Biochemist: A loop glutamine on our target, the ATP-dependent Clp protease adapter protein ClpS from Verrucomicrobiota, meets all three CDRs of the starting nanobody.

The target sequence is: MTSSSTQSQEKQKVRTATPWSVIVYDDPVNLMAYVTMVLIKIFGYNKSKAETLMLEIHNAGKSIVWAGEKEKAELYVQQLHSYQLQASLEKAD

The starting nanobody is: QLQLVESGGGLVQAGGSMRLSCAASRNVIDYSVGWHRQAPGKQRELVAKILRGSTYYADSVKGRFTISRDNTKNTVYLQMNSLKVEDTAVYYCAAVDMESGELYWGQGTQVTVSS

Modelled complex:
């Protein structure tokens, strides 16, 4: 914490850059194994991580499956919609 | 390998009705078949989907649109009632294999709702 100008620039970037969350919702048509497969296909997650997220979607009705910059989050939502999953983009707090 | 052909699009007055058809080249009972739409300047969105007897509808179309399936004709329908100008889009039929994730798209059919 001795370089105040570097710390200021880093803190400014963090304060002006808010990550975007990609959220997947459950619905009555989705099959659990299918959701797991789609998460692996789109995000490249291992099976264990994809199953954890799928169970969260199933049990809690939704899950944040990815977070990052807006343009990439928008692309992921579009890909999820192509696989007929319910997904949205939210600005994280 | 799986071909999907949409039909039934065209011009319709606001408040009117239209039925889209998606004819599949073979049996799709084990596929989730959905209708997507893309309005000018917007991203493609899922409108409705059907897997066997289960259906889903986007909030923007609930109560106005009905998806149905006739397996003897390998055809999925989208009945669109109480149409609004904002329903104007190219409508695409899509089918996804629930086991493999293989995704197939039709060519799209234009729906234009005029006031």
């Amino acid at each position: 914490m001795t370089s105040s100008s570097t710390q200021s620039q880093e803190k400014q970037k963090v304060r002006t850059a808010t990550p975007w969350s990609v959220i997947v919702y459950d619905d009555p048509v989705n099959l659990m194994a299918y959701v797991t497969m789609v998460l692996i296909k789109i995000f490249g997650y291992n099976k264990s991580k994809a199953e954890t997220l799928m169970l969260e979607i199933h049990n809690a009705g939704k899950s944040i499956v990815w977070a990052g910059e807006k343009e990439k989050a928008e692309l992921y939502v579009q890909q999820l919609h192509s696989y007929q999953l319910q997904a949205s983009l939210e600005k994280a707090d | 390998q799986l071909q999907l052909v949409e039909s039934g699009g065209g011009l319709v007055q606001a408040g009117g009705s239209m039925r889209l058809s998606c004819a599949a080249s073979r049996n799709v009972i084990d596929y989730s078949v959905g209708w997507h739409r893309q309005a000018p300047g917007k991203q493609r969105e899922l409108v409705a989907k059907i897997l066997r007897g289960s259906t889903y509808y986007a909030d923007s179309v609930k109560g106005r649109f009905t998806i149905s399936r006739d397996n003897t004709k390998n055809t999925v329908y989208l009945q669109m009632n109480s149409l609004k100008v904002e329903d104007t889009a190219v409508y695409y039929c899509a089918a996804v294999d629930m086991e493999s994730g293989e995704l197939y798209w039709g060519q799209g059919t234009q729906v234009t709702v005029s006031s």

How should I read the substitutions?

Structural biologist: Every structure and binding effect here is predicted, and none is measured. That glutamine is Q84, numbering sequentially along each chain rather than by an antibody scheme. Substituted residues always belong to the nanobody, and the residues they touch belong to ClpS. Each design is compared with the baseline, the best design so far.

Biochemist: Take CDR3, where D97 grazes target Y34, E99 grazes M37, and S100 grazes M37 and K41. What about D to Y at position 97, E to M at 99 and S to M at 100?

Structural biologist: That design is predicted to bind more weakly than the start. It has no reliable placement on ClpS, so contacts cannot explain the loss.

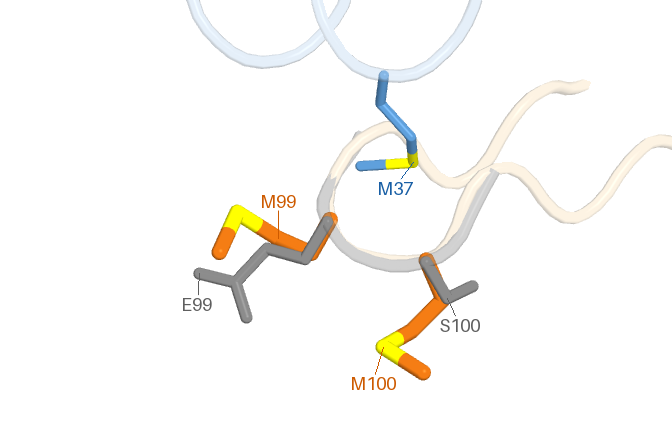
S to M at position 100 and E to M at 99 near M37, with old side chains gray, new ones orange and target residues blue. Dashes in these pictures mark polar contacts in a single prediction; some don't hold up in repeat predictions, and the text doesn't count them.

Biochemist: What about L to F at position 51, Y to W at 56 and G to L at 101?

Structural biologist: In CDR2, L51 rests on V29 and L31, while Y56 lies against D27 and hydrogen-bonds to Q86. In CDR3, G101 hardly reaches the target. Predicted binding is tighter, and this becomes the baseline. F51 keeps L31, W56 covers D27 and Q86, and L101 nestles among helical Y34, M37, V38, K41 and Y83. Nanobody V96 and L103 also gain Y83. Leucine plausibly fills a largely nonpolar patch that glycine leaves empty, though the three substitutions share the credit.

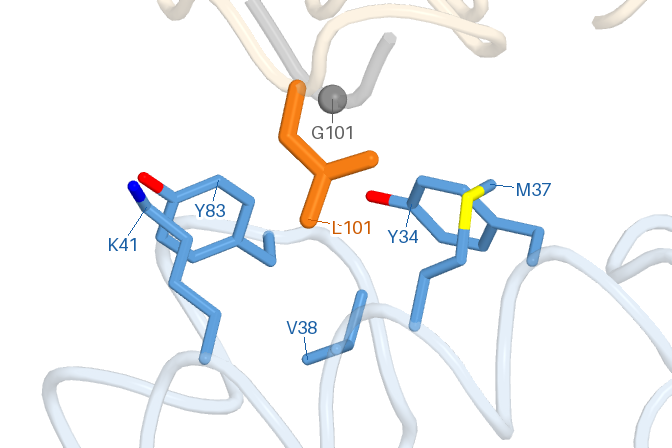
G to L at position 101, with target Y34, M37, V38, K41 and Y83.

Biochemist: And Y to F at position 31, F to L at 51 and L to G at 101?

Structural biologist: Nanobody Y31, in CDR1, has no steady partner; F51 touches target L31, and L101 fills the helical patch. This one is predicted to bind more weakly. F31 still has no partner, L51 regains V29, and G101 only skims the patch. Losing the buried leucine is a likely cause, although it is not isolated.

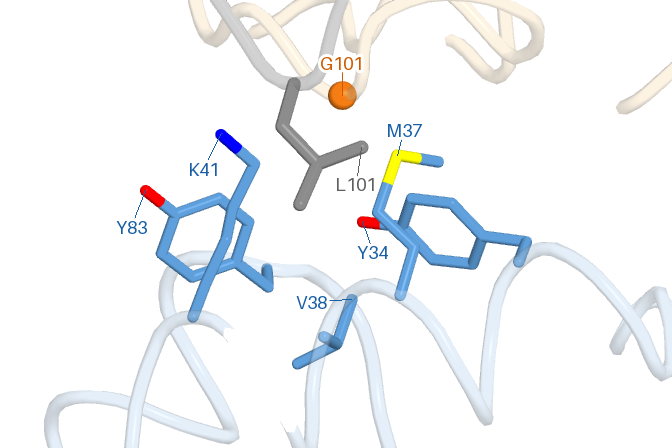
L to G at position 101, with target Y34, M37, V38, K41 and Y83.

Biochemist: Suppose we have S to Y at position 54, W to L at 56, V to H at 96 and L to E at 101.

Structural biologist: S54 in CDR2 touches V29, and W56 covers D27 and Q86. V96 sits against Y34, Y83 and Q84, beside L101 in the helical patch. The design is predicted to bind much more weakly, with no dependable pose. Putting histidine and a charged glutamate into nonpolar contacts probably contributes.

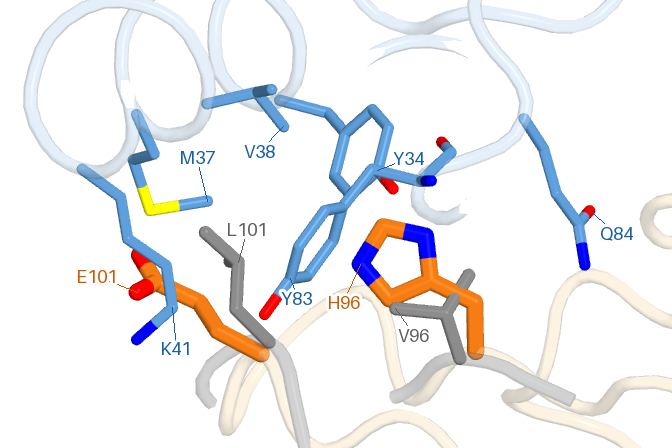
L to E at position 101 and V to H at 96, overlaid on the baseline pose near target Y34, M37, Y83 and Q84.

Biochemist: What does S to I at position 32 do alone?

Structural biologist: S32, in CDR1, hydrogen-bonds to Q84 through both backbone and side chain. With isoleucine the nanobody is predicted to bind more tightly, giving a new baseline. I32 keeps the backbone bond and presses against Y34 and Q84. Nanobody H36 gains a hydrogen bond to Q84 and K49 packs against it, while L101 loses Y83. Nonpolar packing here seems worth more than the hydroxyl's bond.

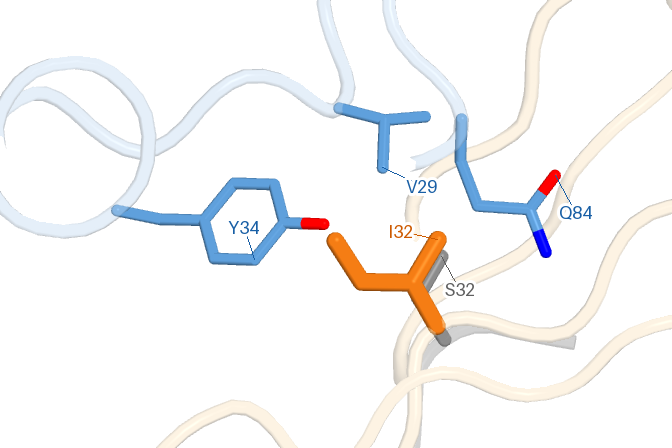
S to I at position 32, with target V29, Y34 and Q84.

Biochemist: And K to A at position 49?

Structural biologist: K49, in CDR2, forms a salt bridge with D27, hydrogen-bonds to N30 and the Q84 backbone, and lies along V29 and Q84. The alanine design is predicted to bind more weakly. A49 merely brushes V29, apparently lacking both the reach and the charge to engage these target loops.

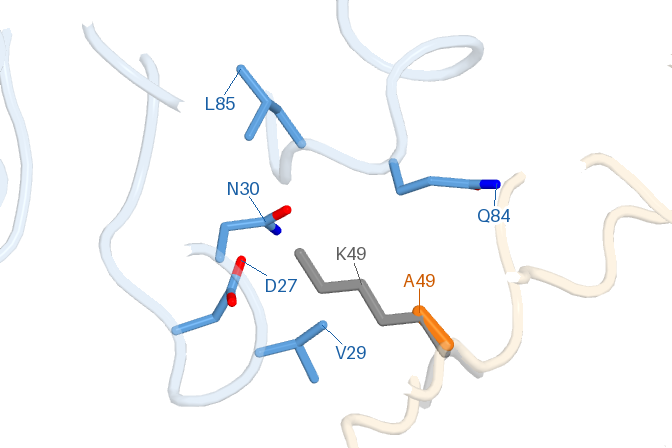
K to A at position 49, with target D27, V29, N30, Q84 and L85.

Biochemist: How about I to M at position 32, W to F at 56 and L to W at 103?

Structural biologist: I32 contacts Y34 and Q84, W56 contacts D27 and Q86, and L103 in CDR3 rests on S82 and Y83. Weaker binding is predicted. M32 loses Y34 and the backbone bond, F56 adds P28 and V29, and W103 keeps leucine's partners. Framework contacts shift too, with nanobody Q43 leaving target Q78. The new contacts may not repay those lost.

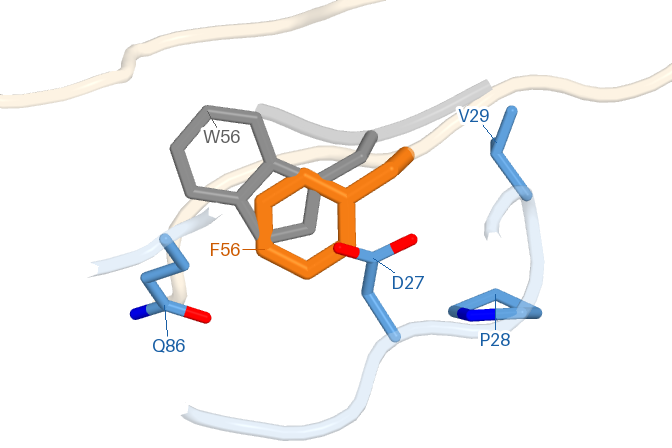
W to F at position 56, with target D27, P28, V29 and Q86.

Biochemist: Consider K to Y at position 49, A to Q at 94, V to D at 96 and E to F at 99.

Structural biologist: K49 holds the D27 salt bridge. In CDR3, the A94 backbone bonds to Q84, V96 meets Y34, Y83 and Q84, and E99 grazes M37. This is predicted to bind far more weakly, and no convincing complex emerges. Removing the salt bridge and burying aspartate could both be costly.

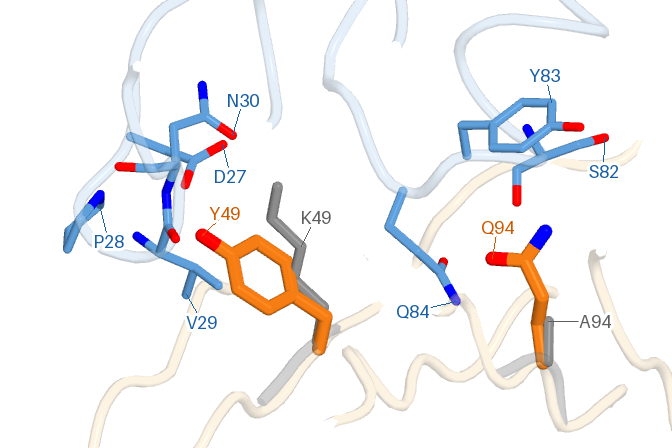
K to Y at position 49 and A to Q at 94, overlaid on the baseline pose near target D27, N30 and Q84.

Biochemist: What of I to T at position 32, S to W at 54, M to Y at 98 and L to H at 103?

Structural biologist: I32 sits on Y34 and Q84, S54 on V29, CDR3's M98 on L31 and Y34, and L103 on S82 and Y83. The prediction is for much weaker binding. W54 and Y98 keep the same partners, but T32 scarcely reaches the target, H103 loses S82, and nanobody K49 stops packing against Q84. Thinner packing around that glutamine may be responsible.

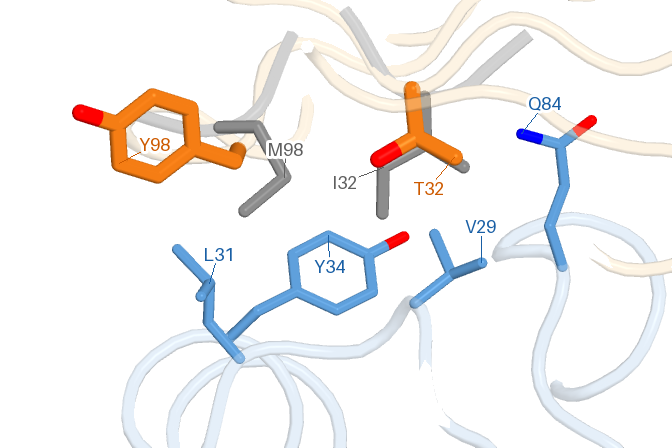
M to Y at position 98 and I to T at 32, with target V29, L31, Y34 and Q84.

Biochemist: And W to I at position 56, M to W at 98 and L to F at 103?

Structural biologist: W56 covers D27 and Q86, M98 covers L31 and Y34, and L103 covers S82 and Y83. The design is predicted to bind much more weakly. Its pose is too uncertain to assign a cause, though losing the broad ring at 56 is a candidate.

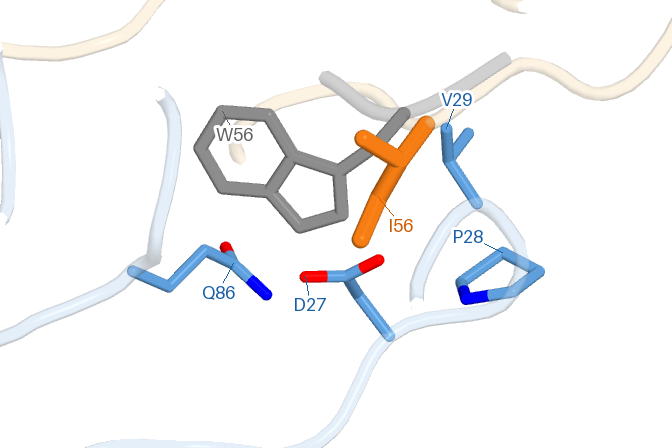
W to I at position 56, with target D27, P28, V29 and Q86.

Biochemist: What happens with F to L at position 51, W to Y at 56, L to G at 101 and L to F at 103?

Structural biologist: F51 meets L31, W56 meets D27 and Q86, L101 fills the helical patch, and L103 meets S82 and Y83. Predicted binding weakens. Y56 hydrogen-bonds to Q86 and F103 keeps both partners, but L51 and G101 make only glancing contact. Nanobody I32 and Q43 also lose their bonds to Q84 and Q78. Emptying the patch again seems a likely contributor.

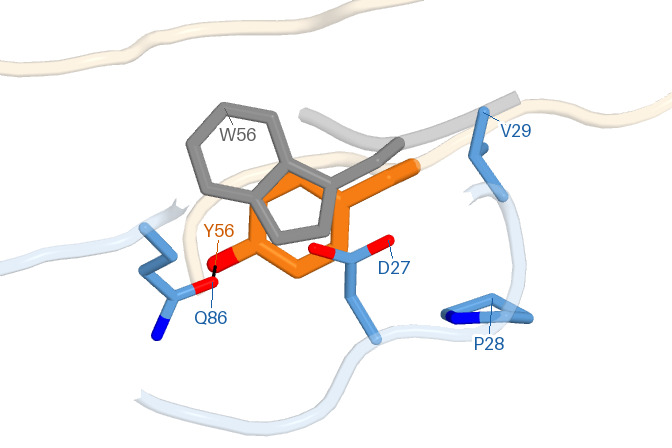
W to Y at position 56, with target D27, P28, V29 and Q86.

Biochemist: Take I to M at position 32, G to S at 34, A to M at 95 and L to I at 103.

Structural biologist: I32 lies against Y34 and Q84, and L103 against S82 and Y83. Nanobody G34 in CDR1 and A95 in CDR3 just brush Q84. This is predicted to bind more weakly. M32 and I103 retain those contacts, and M95 stays marginal. S34 gains a hydrogen bond to Q84 while nanobody H36 and A94 lose theirs, so serine may disturb a better arrangement.

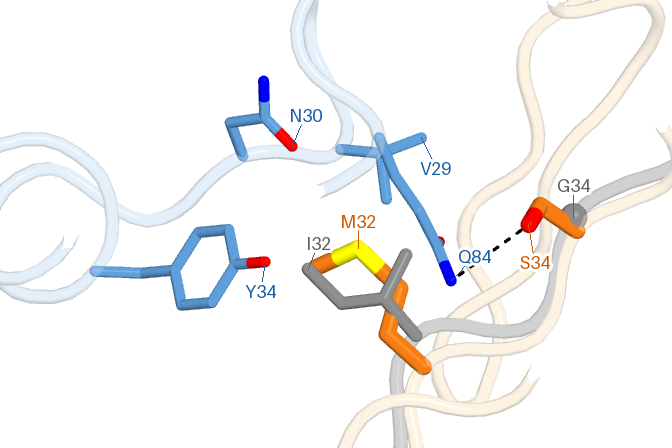
I to M at position 32 and G to S at 34, with target V29, N30, Y34 and Q84.

Biochemist: How about V to I at position 28, E to S at 99 and E to D at 102?

Structural biologist: V28 in CDR1 and E102 in CDR3 lack steady partners, and E99 grazes M37. The design is predicted to bind about as tightly, so the baseline stays. The replacements are equally peripheral, which probably explains it.

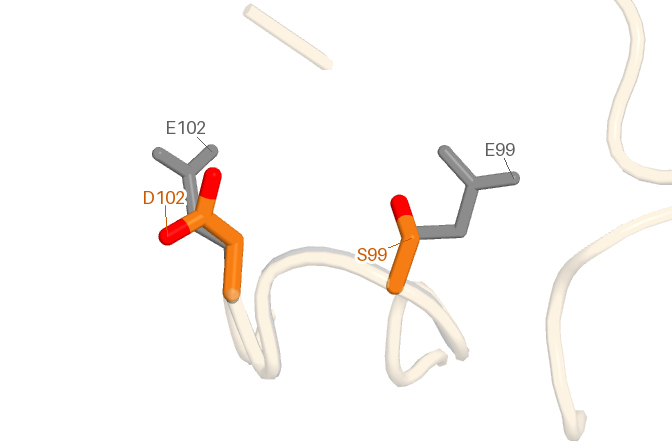
E to S at position 99 and E to D at 102, with no target residue close enough to draw.

Biochemist: And S to W at position 54, W to T at 56 and L to N at 101?

Structural biologist: S54 touches V29, W56 spans D27 and Q86, and L101 occupies the helical patch. Far weaker binding is predicted, without a trustworthy pose. Two substantial packing residues become polar ones, plausibly undermining both areas at once.

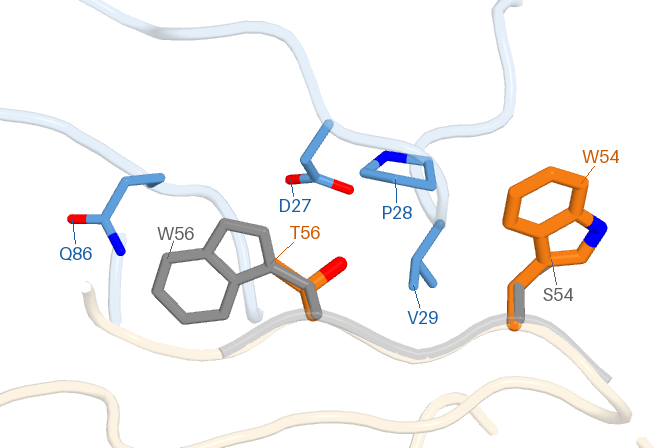
S to W at position 54 and W to T at 56, overlaid on the baseline pose near target D27, P28, V29 and Q86.

Biochemist: What about V to Y at position 33, F to L at 51, A to R at 95 and L to M at 103?

Structural biologist: V33 in CDR1 and A95 hardly touch Q84; F51 rests on L31, and L103 on S82 and Y83. This design is predicted to bind much more weakly. Y33, L51 and R95 make little contact, M103 keeps its partners, and nanobody A94 loses its bond to Q84. Bulk at 33 and 95 might distort the nanobody, but the contacts explain little of so large a loss.

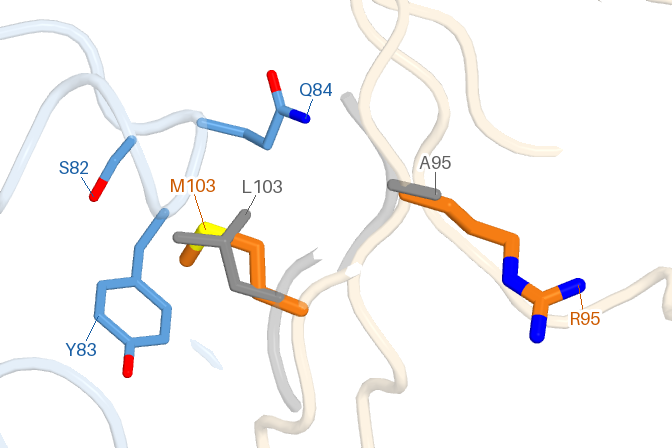
L to M at position 103 and A to R at 95, with target S82, Y83 and Q84.

Biochemist: And L to N at position 103 by itself?

Structural biologist: Leucine lies against S82 and Y83, and its replacement is predicted to bind more weakly. N103 hydrogen-bonds to the S82 backbone but gives up the packing, which suggests that this spot prefers nonpolar coverage.

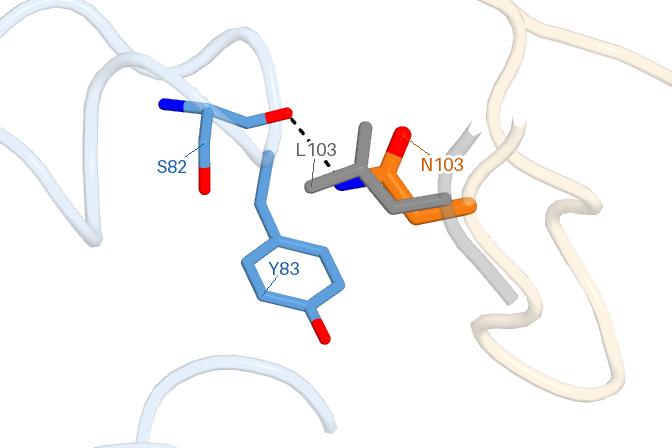
L to N at position 103, with target S82 and Y83.

Biochemist: Consider G to S at position 53, D to N at 97, M to S at 98 and E to S at 99.

Structural biologist: G53 in CDR2 and D97 have no steady contact in this baseline, M98 rests on L31 and Y34, and E99 grazes M37. The design is predicted to bind more tightly and becomes the baseline. S53 has no partner, while N97, S98 and S99 only skim Y34 or M37, so contacts do not explain the gain. Removing two negative charges or changing the loop's preferred shape might help.

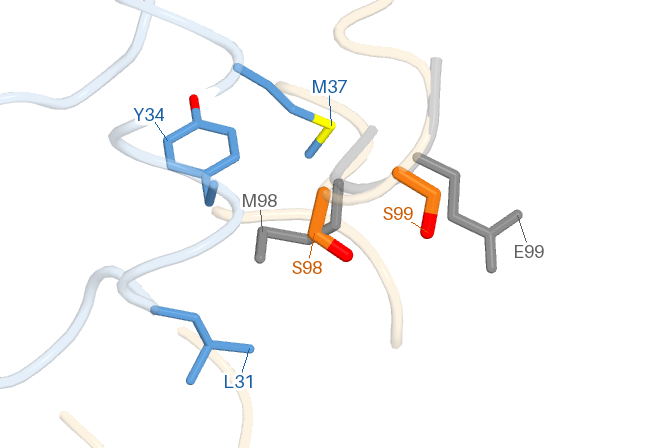
M to S at position 98 and E to S at 99, with target L31, Y34 and M37.

Biochemist: What of I to L at position 32, T to S at 55, S to G at 99 and L to T at 101?

Structural biologist: I32 engages Y34 and Q84, CDR2's T55 brushes P28 and V29, S99 brushes M37, and L101 fills the helical patch. Binding is predicted to be much weaker, with no settled pose. Threonine may be too short and polar for the patch, and leucine may fit differently at 32.

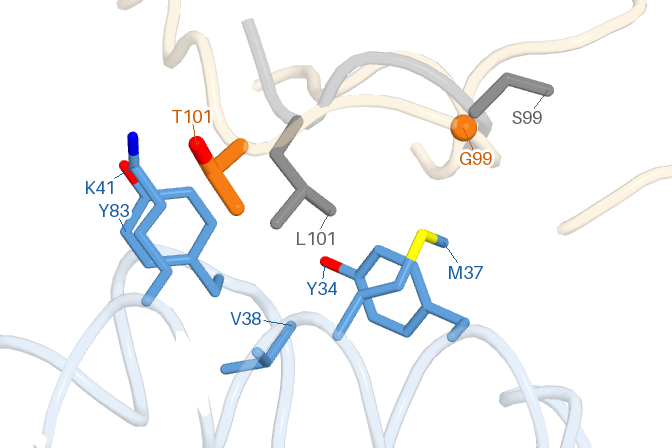
L to T at position 101 and S to G at 99, overlaid on the baseline pose near target Y34, M37, V38 and K41.

Biochemist: And G to I at position 34?

Structural biologist: Nanobody G34 only just touches Q84. With isoleucine, the design is predicted to bind far more weakly and cannot be placed reliably. Glycine probably leaves room for the target's glutamine, which would also fit the rearranged bonds in the design carrying serine here.

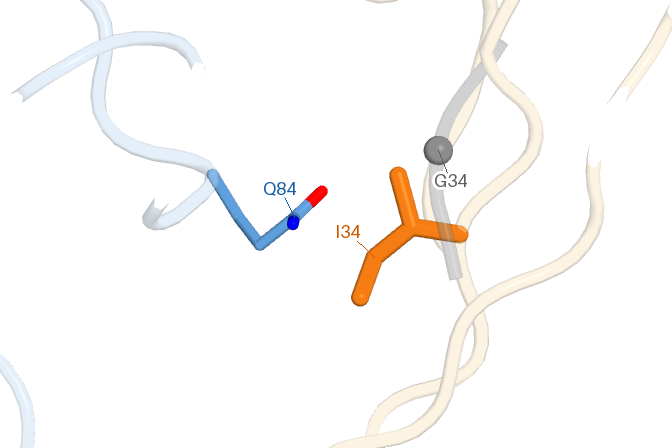
G to I at position 34, with target Q84.

Biochemist: Which design is best overall?

Structural biologist: The one carrying I32, F51, S53, W56, N97, S98, S99 and L101. It is predicted to bind far more tightly than the start, with a confidently modelled interface.

Its sequence is: QLQLVESGGGLVQAGGSMRLSCAASRNVIDYIVGWHRQAPGKQRELVAKIFRSSTWYADSVKGRFTISRDNTKNTVYLQMNSLKVEDTAVYYCAAVNSSSLELYWGQGTQVTVSS

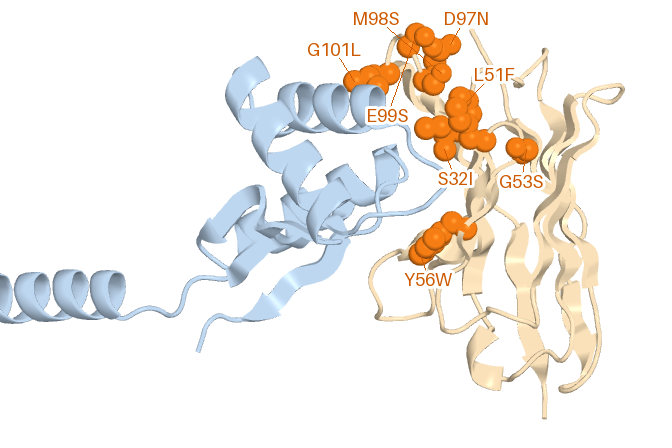
The final complex, with ClpS pale blue, the nanobody pale orange and side chains that differ from the start as orange spheres.

Biochemist: So what does ClpS want from a binder?

Structural biologist: The predictions favor enclosing target Q84, with packing from nanobody I32, L46 and V96, hydrogen bonds from H36 and the backbones of I32 and A94, and glycine at 34 to leave space. They favor lysine at 49 for target D27, and leucine at 103 against S82 and Y83. Single substitutions support the choices at 32, 34, 49 and 103.

From combined substitutions, they also favor leucine at 101 in the helical patch and aromatic rings at 51 and 56, facing target L31 and Q86 respectively. Small polar residues suffice at 97 to 99. They argue against crowding Q84, removing the salt bridge, or putting polar side chains at 96, 101 and 103.